The target is the N-acetyltransferase domain-containing protein from Methanohalophilus, in a sequence that may be one domain of it: MELVEILWTEGLDSFDEVYQVRKEVFIGEQDVPEELEIDEIDSIATHITLFDKNRPIATGRLFKKNDTYYIGRVCVLSNSRG
The starting design is an antibody Fv, with H: marking the heavy chain, L: the light chain, and each chain numbered sequentially: VH: QVQLQQSGAELVKPGASVKLSCKASGYPENDKAVNWVRQRPEQGLEWIGWIHPKYDITQYNEKFKGKATLTTDTSSSTAYMQLSRLTSEDSAVYFCARLEYGLGYGYWGQGTLVTVSA VL: DIVMTQSPATLSVTPGDRVSLSCRASQSIKHGLHWYQQKSHESPRLLIKYTSELESGIPSRFSGSGSGSDFTLSINSVEPEDVGVYYCQNSLGITYTFGAGTKLELK

Co-folded model of the target and the binder:
Amino acid sequence: MELVEILWTEGLDSFDEVYQVRKEVFIGEQDVPEELEIDEIDSIATHITLFDKNRPIATGRLFKKNDTYYIGRVCVLSNSRG
Amino acid sequence: QVQLQQSGAELVKPGASVKLSCKASGYPENDKAVNWVRQRPEQGLEWIGWIHPKYDITQYNEKFKGKATLTTDTSSSTAYMQLSRLTSEDSAVYFCARLEYGLGYGYWGQGTLVTVSA
Amino acid sequence: DIVMTQSPATLSVTPGDRVSLSCRASQSIKHGLHWYQQKSHESPRLLIKYTSELESGIPSRFSGSGSGSDFTLSINSVEPEDVGVYYCQNSLGITYTFGAGTKLELK
Repeated sequence: MELVEILWTEGLDSFDEVYQVRKEVFIGEQDVPEELEIDEIDSIATHITLFDKNRPIATGRLFKKNDTYYIGRVCVLSNSRG
Repeated sequence: QVQLQQSGAELVKPGASVKLSCKASGYPENDKAVNWVRQRPEQGLEWIGWIHPKYDITQYNEKFKGKATLTTDTSSSTAYMQLSRLTSEDSAVYFCARLEYGLGYGYWGQGTLVTVSA
Repeated sequence: DIVMTQSPATLSVTPGDRVSLSCRASQSIKHGLHWYQQKSHESPRLLIKYTSELESGIPSRFSGSGSGSDFTLSINSVEPEDVGVYYCQNSLGITYTFGAGTKLELK
């Protein structure tokens, strides 16, 4: 995987790609960890999505409350895990 | 099984305030937001806002800023909505609701009727 | 804000009819649209999530389709128990706006 495109989005802009990665991890695993769950915080968070060409392969989210930053919802497709 | 139990009907006078409650049970978790929805007589559904108890973060429909104030009591798994400076236009059923897997409101309270009458 | 427009306002049907309810968004919401049913004096019930995903326990006669700004809820053979008001909801954006509803009633 020599070239990975990175996309930063706000809120639910381009959330289809985030949803696709989280959903694909849900299908590929028997247990659904709490950190993969979609919630209302997604509408106010900053999202990163990594692409292998046009395929979203990983995602994560970042949001701030006061002076604390929270990182979560980190998902990587099994074929892309190292 | 998640259940949302709302407080009873309110009959109040114009200018007053009222505080409605929504208690979660089944899976009493502090990590789930509570959404509020208004339905005036013979009208549709209006989203008011949500509050996330873990992060104490709120989002409001701009229409309801200054009218509604959302709070939580995490020790009792209860969300509250205070409605201020009530007028007859505020007479409605108020629902609380929760997302199901982040995809639409799969859990709804039974609704609380608020009647504002002189 | 994204305005959701539902049509028709009222639809009178006979059991067994195939019906389609329209929902249009004022701008693209991709697939972030949900459908609800509300029967008289009840809370709304989630039918269809994310345009076309049928909620567990909902009869297979219900289906959803569309994308972007134009969405349809279909009932392939209406039953008397389907009487009620049907709402669409945008779930993409900062606010979660609902349409005004389509009332489904028996002739």
Every structure and every outcome below is computed; no experiment has tested any of them.

The first design carries H:K32F + H:E100A. H:K32, in CDR-H1, forms a salt bridge with target E37, while H:E100, in CDR-H3, has no steady contact with the target. The design ranks better than the starting design and becomes the parent. Neither H:F32 nor H:A100 gains a steady contact, and the salt bridge to target E37 is gone. One change nearby may help: H:D31 no longer sits close to target E34, which has the same negative charge. Otherwise the contacts leave the gain unexplained, and the two mutations can't be separated.

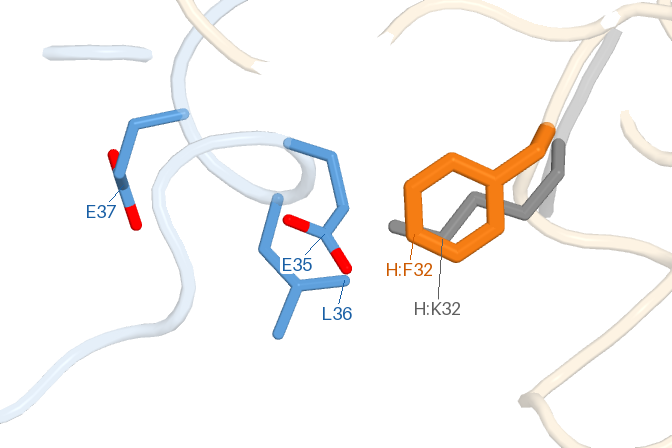
Close-up of H:K32F, with the old side chain in gray, the new one in orange and target residues E35, L36 and E37 in blue. These views use one predicted model apiece and draw its polar contacts as dashes; the description keeps to bonds found in a majority of the models.

The next design turns to the light chain with L:G32W + L:L92K. L:G32, in CDR-L1, has no side chain to offer and no steady contact. L:L92, in CDR-L3, packs against target L12. The pair is predicted to stabilize the complex, and this design is the new parent. L:W32 now packs against target L12 and F15, while L:K92 keeps its contact with L12 and adds a salt bridge with target D13. A likely reason is that a large aromatic ring suits the hydrophobic L12 and F15, and a positive charge suits D13. There is a price: H:I57 loses its packing on target I44, and L:H31 loses its hydrogen bond and packing with target D16.

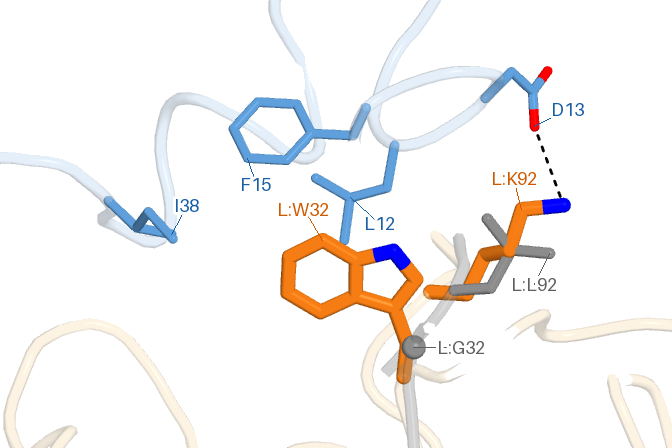
Close-up of L:G32W and L:L92K with target residues L12, D13, F15 and I38.

H:Y101D + L:S91D comes next, placing an acid in each of two loops. H:Y101, in CDR-H3, has no steady contact in this parent, and L:S91, in CDR-L3, makes only marginal contact with target L12. The design ranks about level with the parent, which is kept. H:D101 still has no steady contact, and L:D91 stays at the margin of L12. Elsewhere, H:I57 regains target I44, and L:W32 gains a hydrogen bond to target D16 and packing on target Y19, but L:K92 loses its salt bridge with target D13. These gains and losses may roughly cancel.

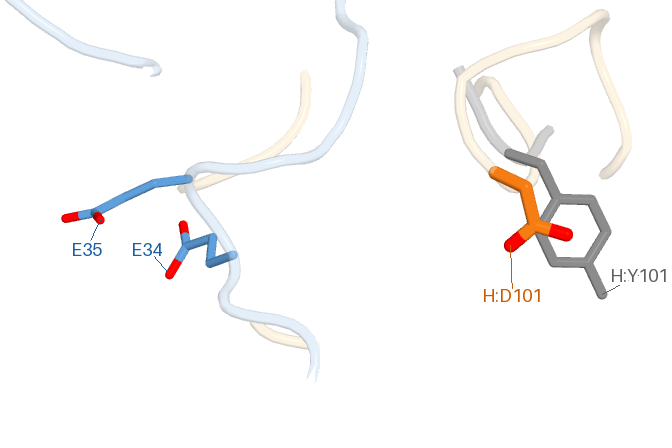
Close-up of H:Y101D with target residues E34 and E35.

The following design is H:Y55L + H:L99F. H:Y55, in CDR-H2, packs against target I41, F63 and Y70; H:L99, in CDR-H3, packs against target D39 and E40. The design ranks worse, so the parent is unchanged. H:L55 keeps I41 and F63 but loses Y70, and H:F99 keeps E40 but loses D39. The backbone hydrogen bond to target K65 passes from H:D56 to H:L55, and H:Y101 gains packing on target Y19. Leucine is smaller than tyrosine and has no aromatic ring, which may explain the weaker hold at position 55, though H:L99F could share the blame.

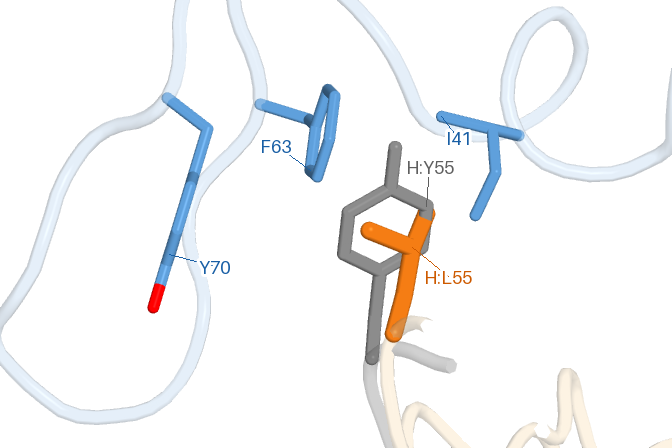
Close-up of H:Y55L with target residues I41, F63 and Y70.

Two lysines enter together in H:I57K + H:L99K. H:I57, in CDR-H2, packs against target F63 and K65, and H:L99 again lies on target D39 and E40. This design ranks far worse and is not carried forward. The modelling gives no reliable placement of the complex, so there are no new contacts to read. At position 57, a lysine would bring positive charge beside target K65 and put a charged group near the hydrophobic F63, a probable source of trouble. At position 99 the nearby target residues are acidic, so charge alone gives no reason to fault that lysine.

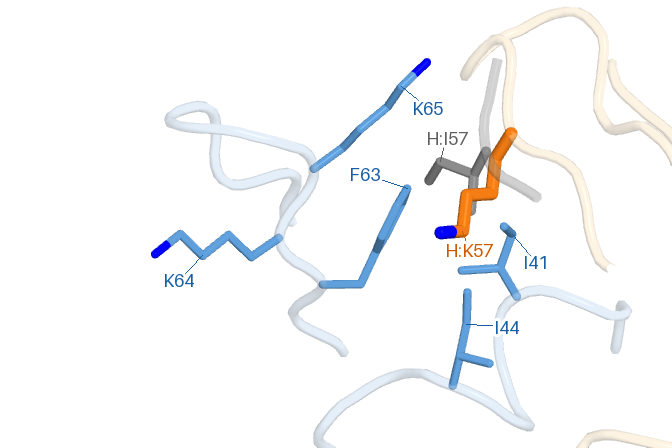
Close-up of H:I57K with target residues I41, I44, F63, K64 and K65.

H:Y55S + H:I57L changes two neighbors in CDR-H2. H:Y55 covers target I41, F63 and Y70, and H:I57 packs against target F63 and K65. The pair is predicted to destabilize the complex severely, and the parent stands. Again no dependable pose emerges, so the new contacts are unknown. Serine is small and polar, a poor replacement for a tyrosine resting on hydrophobic and aromatic residues, whereas leucine is close to isoleucine in size and character. That makes H:Y55S the likelier culprit, but this design does not isolate it.

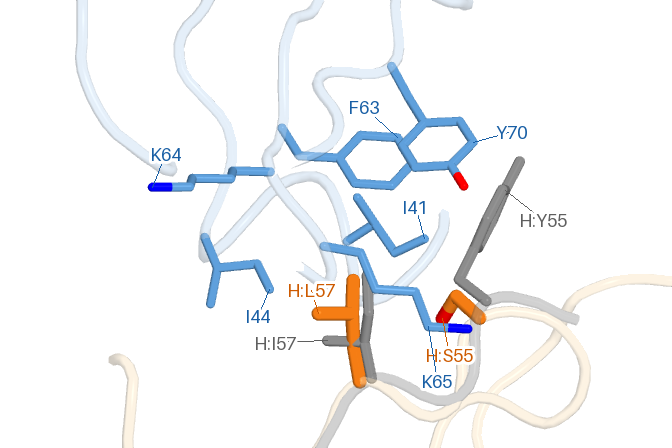
Close-up of H:I57L and H:Y55S with target residues I41, I44, F63, K64, K65 and Y70.

Larger aromatic side chains are tried in H:N35Y + H:I57W. H:N35, in CDR-H1, hydrogen-bonds to target E40, and H:I57 packs against target F63 and K65. The design ranks far worse than the parent, which remains in place. The complex cannot be modelled with confidence, so the fate of both contacts is open. Both new side chains are much bulkier than the old ones, and may simply not fit; which of them matters more is unresolved.

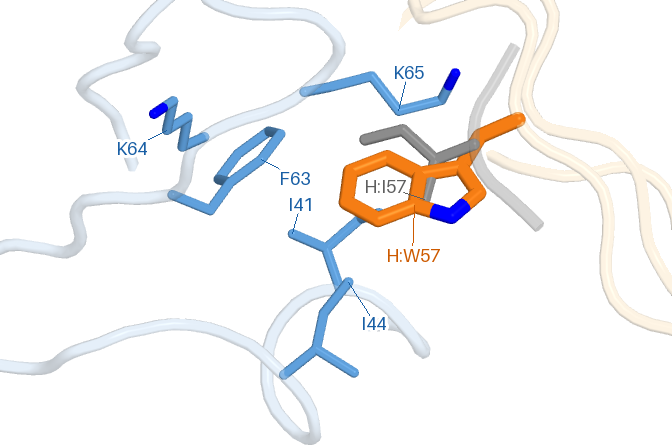
Close-up of H:I57W with target residues I41, I44, F63, K64 and K65.

Next come two CDR-H3 mutations, H:L99R + H:G102F. H:L99 packs against target D39 and E40, and H:G102 only grazes target I38. The design ranks better and takes over as the parent. H:R99 retains the packing on D39 and E40, adds a salt bridge with E40, and hydrogen-bonds to the backbone of target E35 and I38. H:F102 packs firmly on I38. Elsewhere, H:I57 reaches target I41, H:L103 packs on target E40, and L:Y96 packs on target S43. The likely logic is positive charge against an acidic patch and an aromatic ring against a hydrophobic residue, with the credit shared between the two.

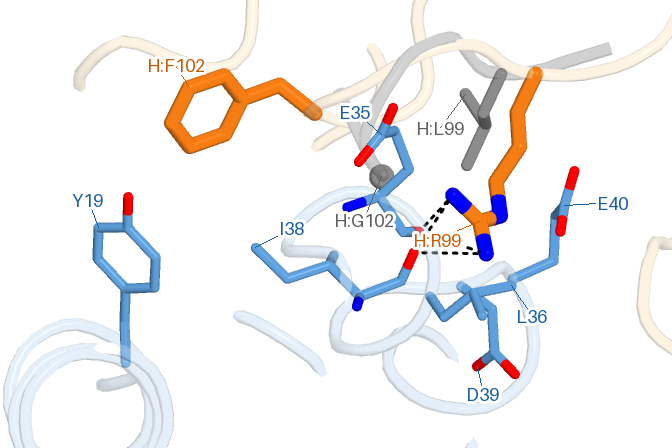
Close-up of H:L99R and H:G102F with target residues Y19, E35, L36, I38, D39 and E40.

On this parent, a design tests H:F32I + H:Y55R. H:F32, in CDR-H1, now packs against target L36, and H:Y55 still packs against target I41, F63 and Y70. The result ranks worse, and the parent is retained. H:I32 keeps L36. H:R55 keeps I41 and F63, loses Y70, and lies close to target R61, which carries the same charge. Its backbone bonds to target K65, but H:D56 loses both its backbone hydrogen bond and its salt bridge with K65, and H:R99 loses its bond to the backbone of target E35. Repulsion between H:R55 and target R61 is a reasonable suspect.

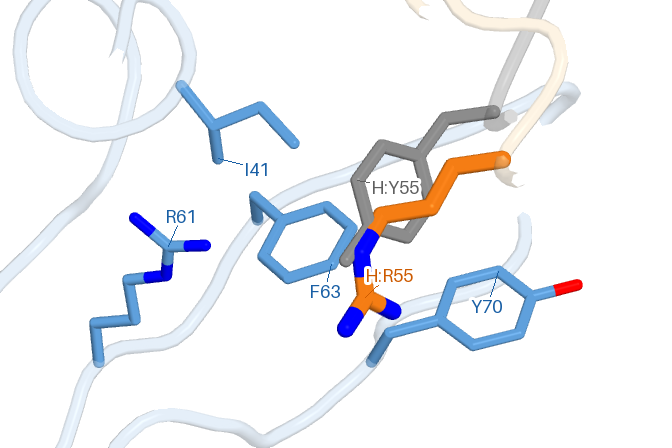
Close-up of H:Y55R with target residues I41, R61, F63 and Y70.

Leucine returns at position 55 in H:Y55L + H:L103G. H:Y55 has the same three target partners as before, and H:L103, in CDR-H3, packs against target I38, D39 and E40. The complex is predicted to be strongly destabilized, and the mutations are dropped. H:L55 holds I41 and F63 and makes a backbone hydrogen bond to target K65, but Y70 is lost, as are both of H:D56's links to K65. H:G103 has no steady contact. Since glycine has no side chain to pack, a bare spot at 103 probably adds to the loss at 55, without proof of how much each contributes.

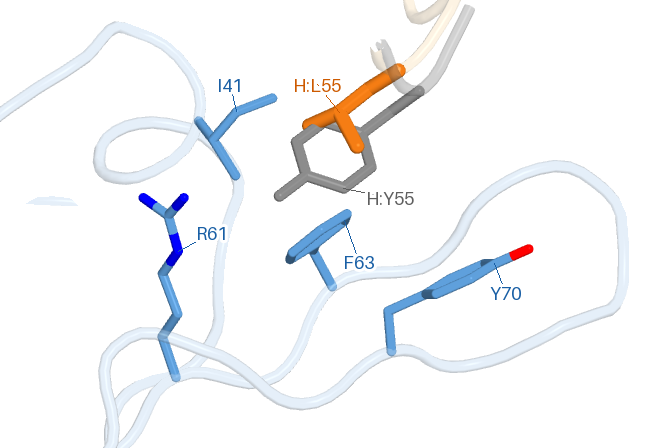
Close-up of H:Y55L with target residues I41, R61, F63 and Y70.

H:W50R + H:R99H follows. H:W50, in CDR-H2, packs against target E40, I41 and I44. H:R99 packs on target D39 and E40, forms a salt bridge with E40 and bonds to the backbone of target E35 and I38. The design ranks worse; the parent holds its place. H:R50 keeps only E40. H:H99 preserves the packing and backbone bonds, but has a hydrogen bond to E40 in place of the salt bridge. H:Y107 gains contact with target E35, while H:A33 loses E40, H:I57 loses I41 and L:Y96 loses S43. A charged arginine is a poor match for hydrophobic I41 and I44, which may account for part of the drop.

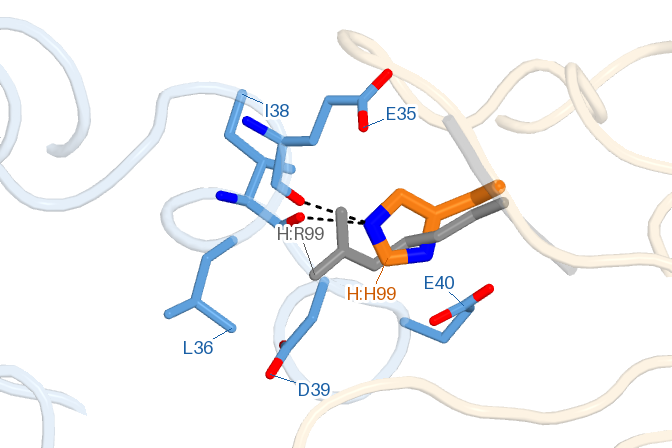
Close-up of H:R99H with target residues E35, L36, I38, D39 and E40.

Each chain receives one mutation in H:Y55N + L:K30R. H:Y55 packs on target I41, F63 and Y70, and L:K30, in CDR-L1, forms a salt bridge with target D16. The design ranks far worse, leaving the parent as it was. L:R30 keeps the salt bridge, as its matching charge would suggest. H:N55 loses all three packing contacts and has only a backbone hydrogen bond to target K65, while H:D56 loses both of its links there. Small, polar asparagine probably cannot replace tyrosine's hydrophobic contact, so suspicion falls mainly on position 55.

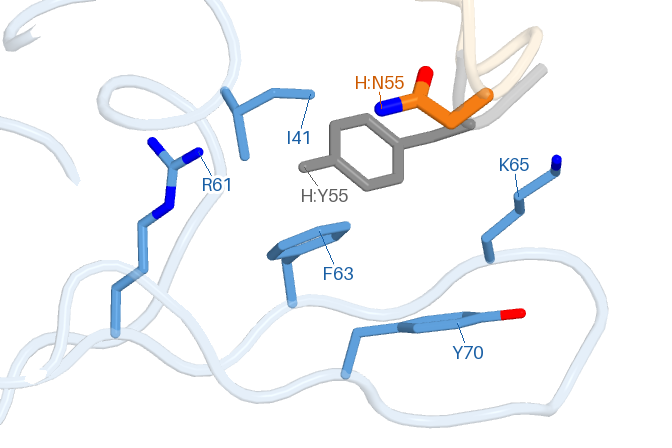
Close-up of H:Y55N with target residues I41, R61, F63, K65 and Y70.

The next pair is H:I57G + H:Y101P. H:I57 now packs against target I41, F63 and K65. H:Y101, without steady contact in an earlier parent, here hydrogen-bonds to target Y19 and E34 and packs on E34. The design is predicted to destabilize the complex by a wide margin, and the parent is kept. No trustworthy pose is available. Glycine lacks the side chain that packs at 57, and proline lacks tyrosine's hydroxyl and aromatic ring, so either mutation could plausibly do harm.

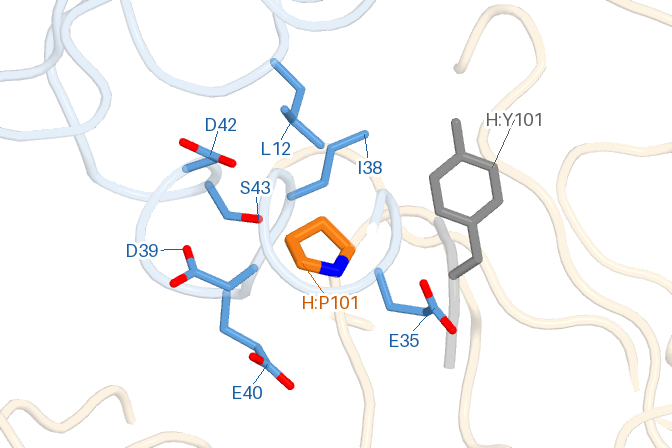
Close-up of H:Y101P, with the variant laid onto the earlier design's pose, and target residues L12, E35, I38, D39, E40, D42 and S43.

H:N30T + H:I57L brings leucine back to position 57, this time beside an intact H:Y55. H:N30, in CDR-H1, has no steady contact, and H:I57 packs against target I41, F63 and K65. The design ranks better and becomes the parent. H:T30 still makes no steady contact, and H:L57 touches the same three residues as isoleucine did. The new contacts lie elsewhere: a backbone hydrogen bond from H:Y55 to target K65, a bond from H:R99 to the backbone of target L36, and packing of L:I94 on target I44. These may account for the gain, but the contacts at the mutated positions do not.

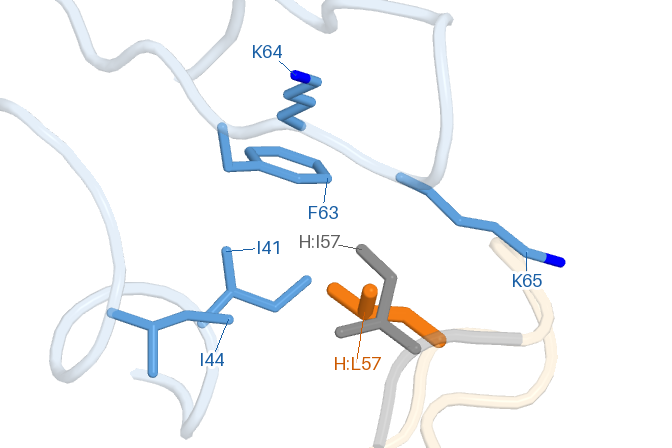
Close-up of H:I57L with target residues I41, I44, F63, K64 and K65.

From that parent comes H:D31A + H:L57W. H:D31, in CDR-H1, packs against target L36, and H:L57 packs against target I41, F63 and K65. The design ranks far worse and is set aside. Its complex has no reliable modelled pose. Tryptophan is much larger than leucine and may be too big for this spot, in keeping with the earlier tryptophan design, though losing H:D31 could also contribute.

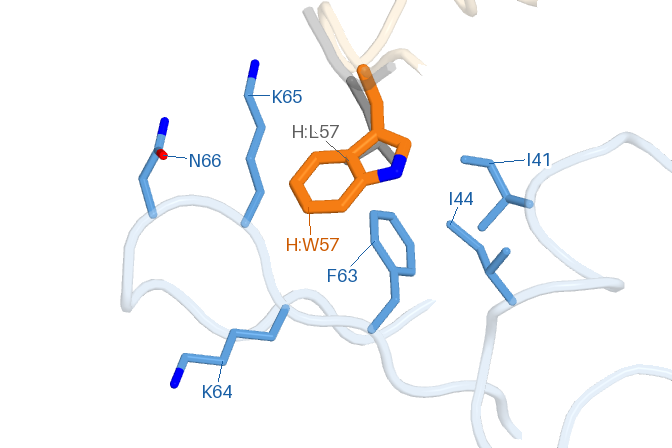
Close-up of H:L57W with target residues I41, I44, F63, K64, K65 and N66.

The best design overall is therefore the one that introduced H:N30T + H:I57L. It also carries H:K32F, H:E100A, H:L99R, H:G102F, L:G32W and L:L92K, and it is predicted to rank far better than the starting design: VH: QVQLQQSGAELVKPGASVKLSCKASGYPETDFAVNWVRQRPEQGLEWIGWIHPKYDLTQYNEKFKGKATLTTDTSSSTAYMQLSRLTSEDSAVYFCARRAYFLGYGYWGQGTLVTVSA VL: DIVMTQSPATLSVTPGDRVSLSCRASQSIKHWLHWYQQKSHESPRLLIKYTSELESGIPSRFSGSGSGSDFTLSINSVEPEDVGVYYCQNSKGITYTFGAGTKLELK

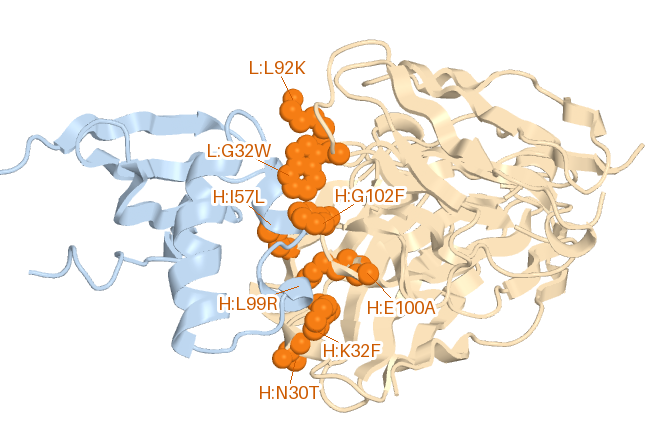
The whole final complex, with the target in pale blue, the binder in pale orange and the side chains that differ from the start as orange spheres.

What the predictions favor is a hydrophobic core with charges matched around it. In CDR-H2, position 55 wants tyrosine on target I41, F63 and Y70: leucine, serine, arginine and asparagine all appear in lower-ranked designs, though always beside a second mutation. Position 57 favors a medium-sized aliphatic side chain, isoleucine or leucine; lysine, glycine and tryptophan each appear only in designs that rank far worse. H:W50 belongs on target I41 and I44, and H:D56 pairs well with target K65.

CDR-H3 meets the target's acidic stretch. Arginine at 99 matches target E40 and also bonds to the target's backbone; histidine there ranks worse, but alongside H:W50R. Phenylalanine at 102 and leucine at 103 cover target I38, and H:Y101 reaches target Y19 and E34. On the light chain, tryptophan at 32 suits target L12 and F15, and lysine at 92 suits target D13.

The things to avoid are extra positive charge near target R61 and K65, small or polar replacements at position 55, and oversized or missing side chains at position 57. Because the mutations came in pairs, these remain working rules, and testing them one at a time would sharpen them.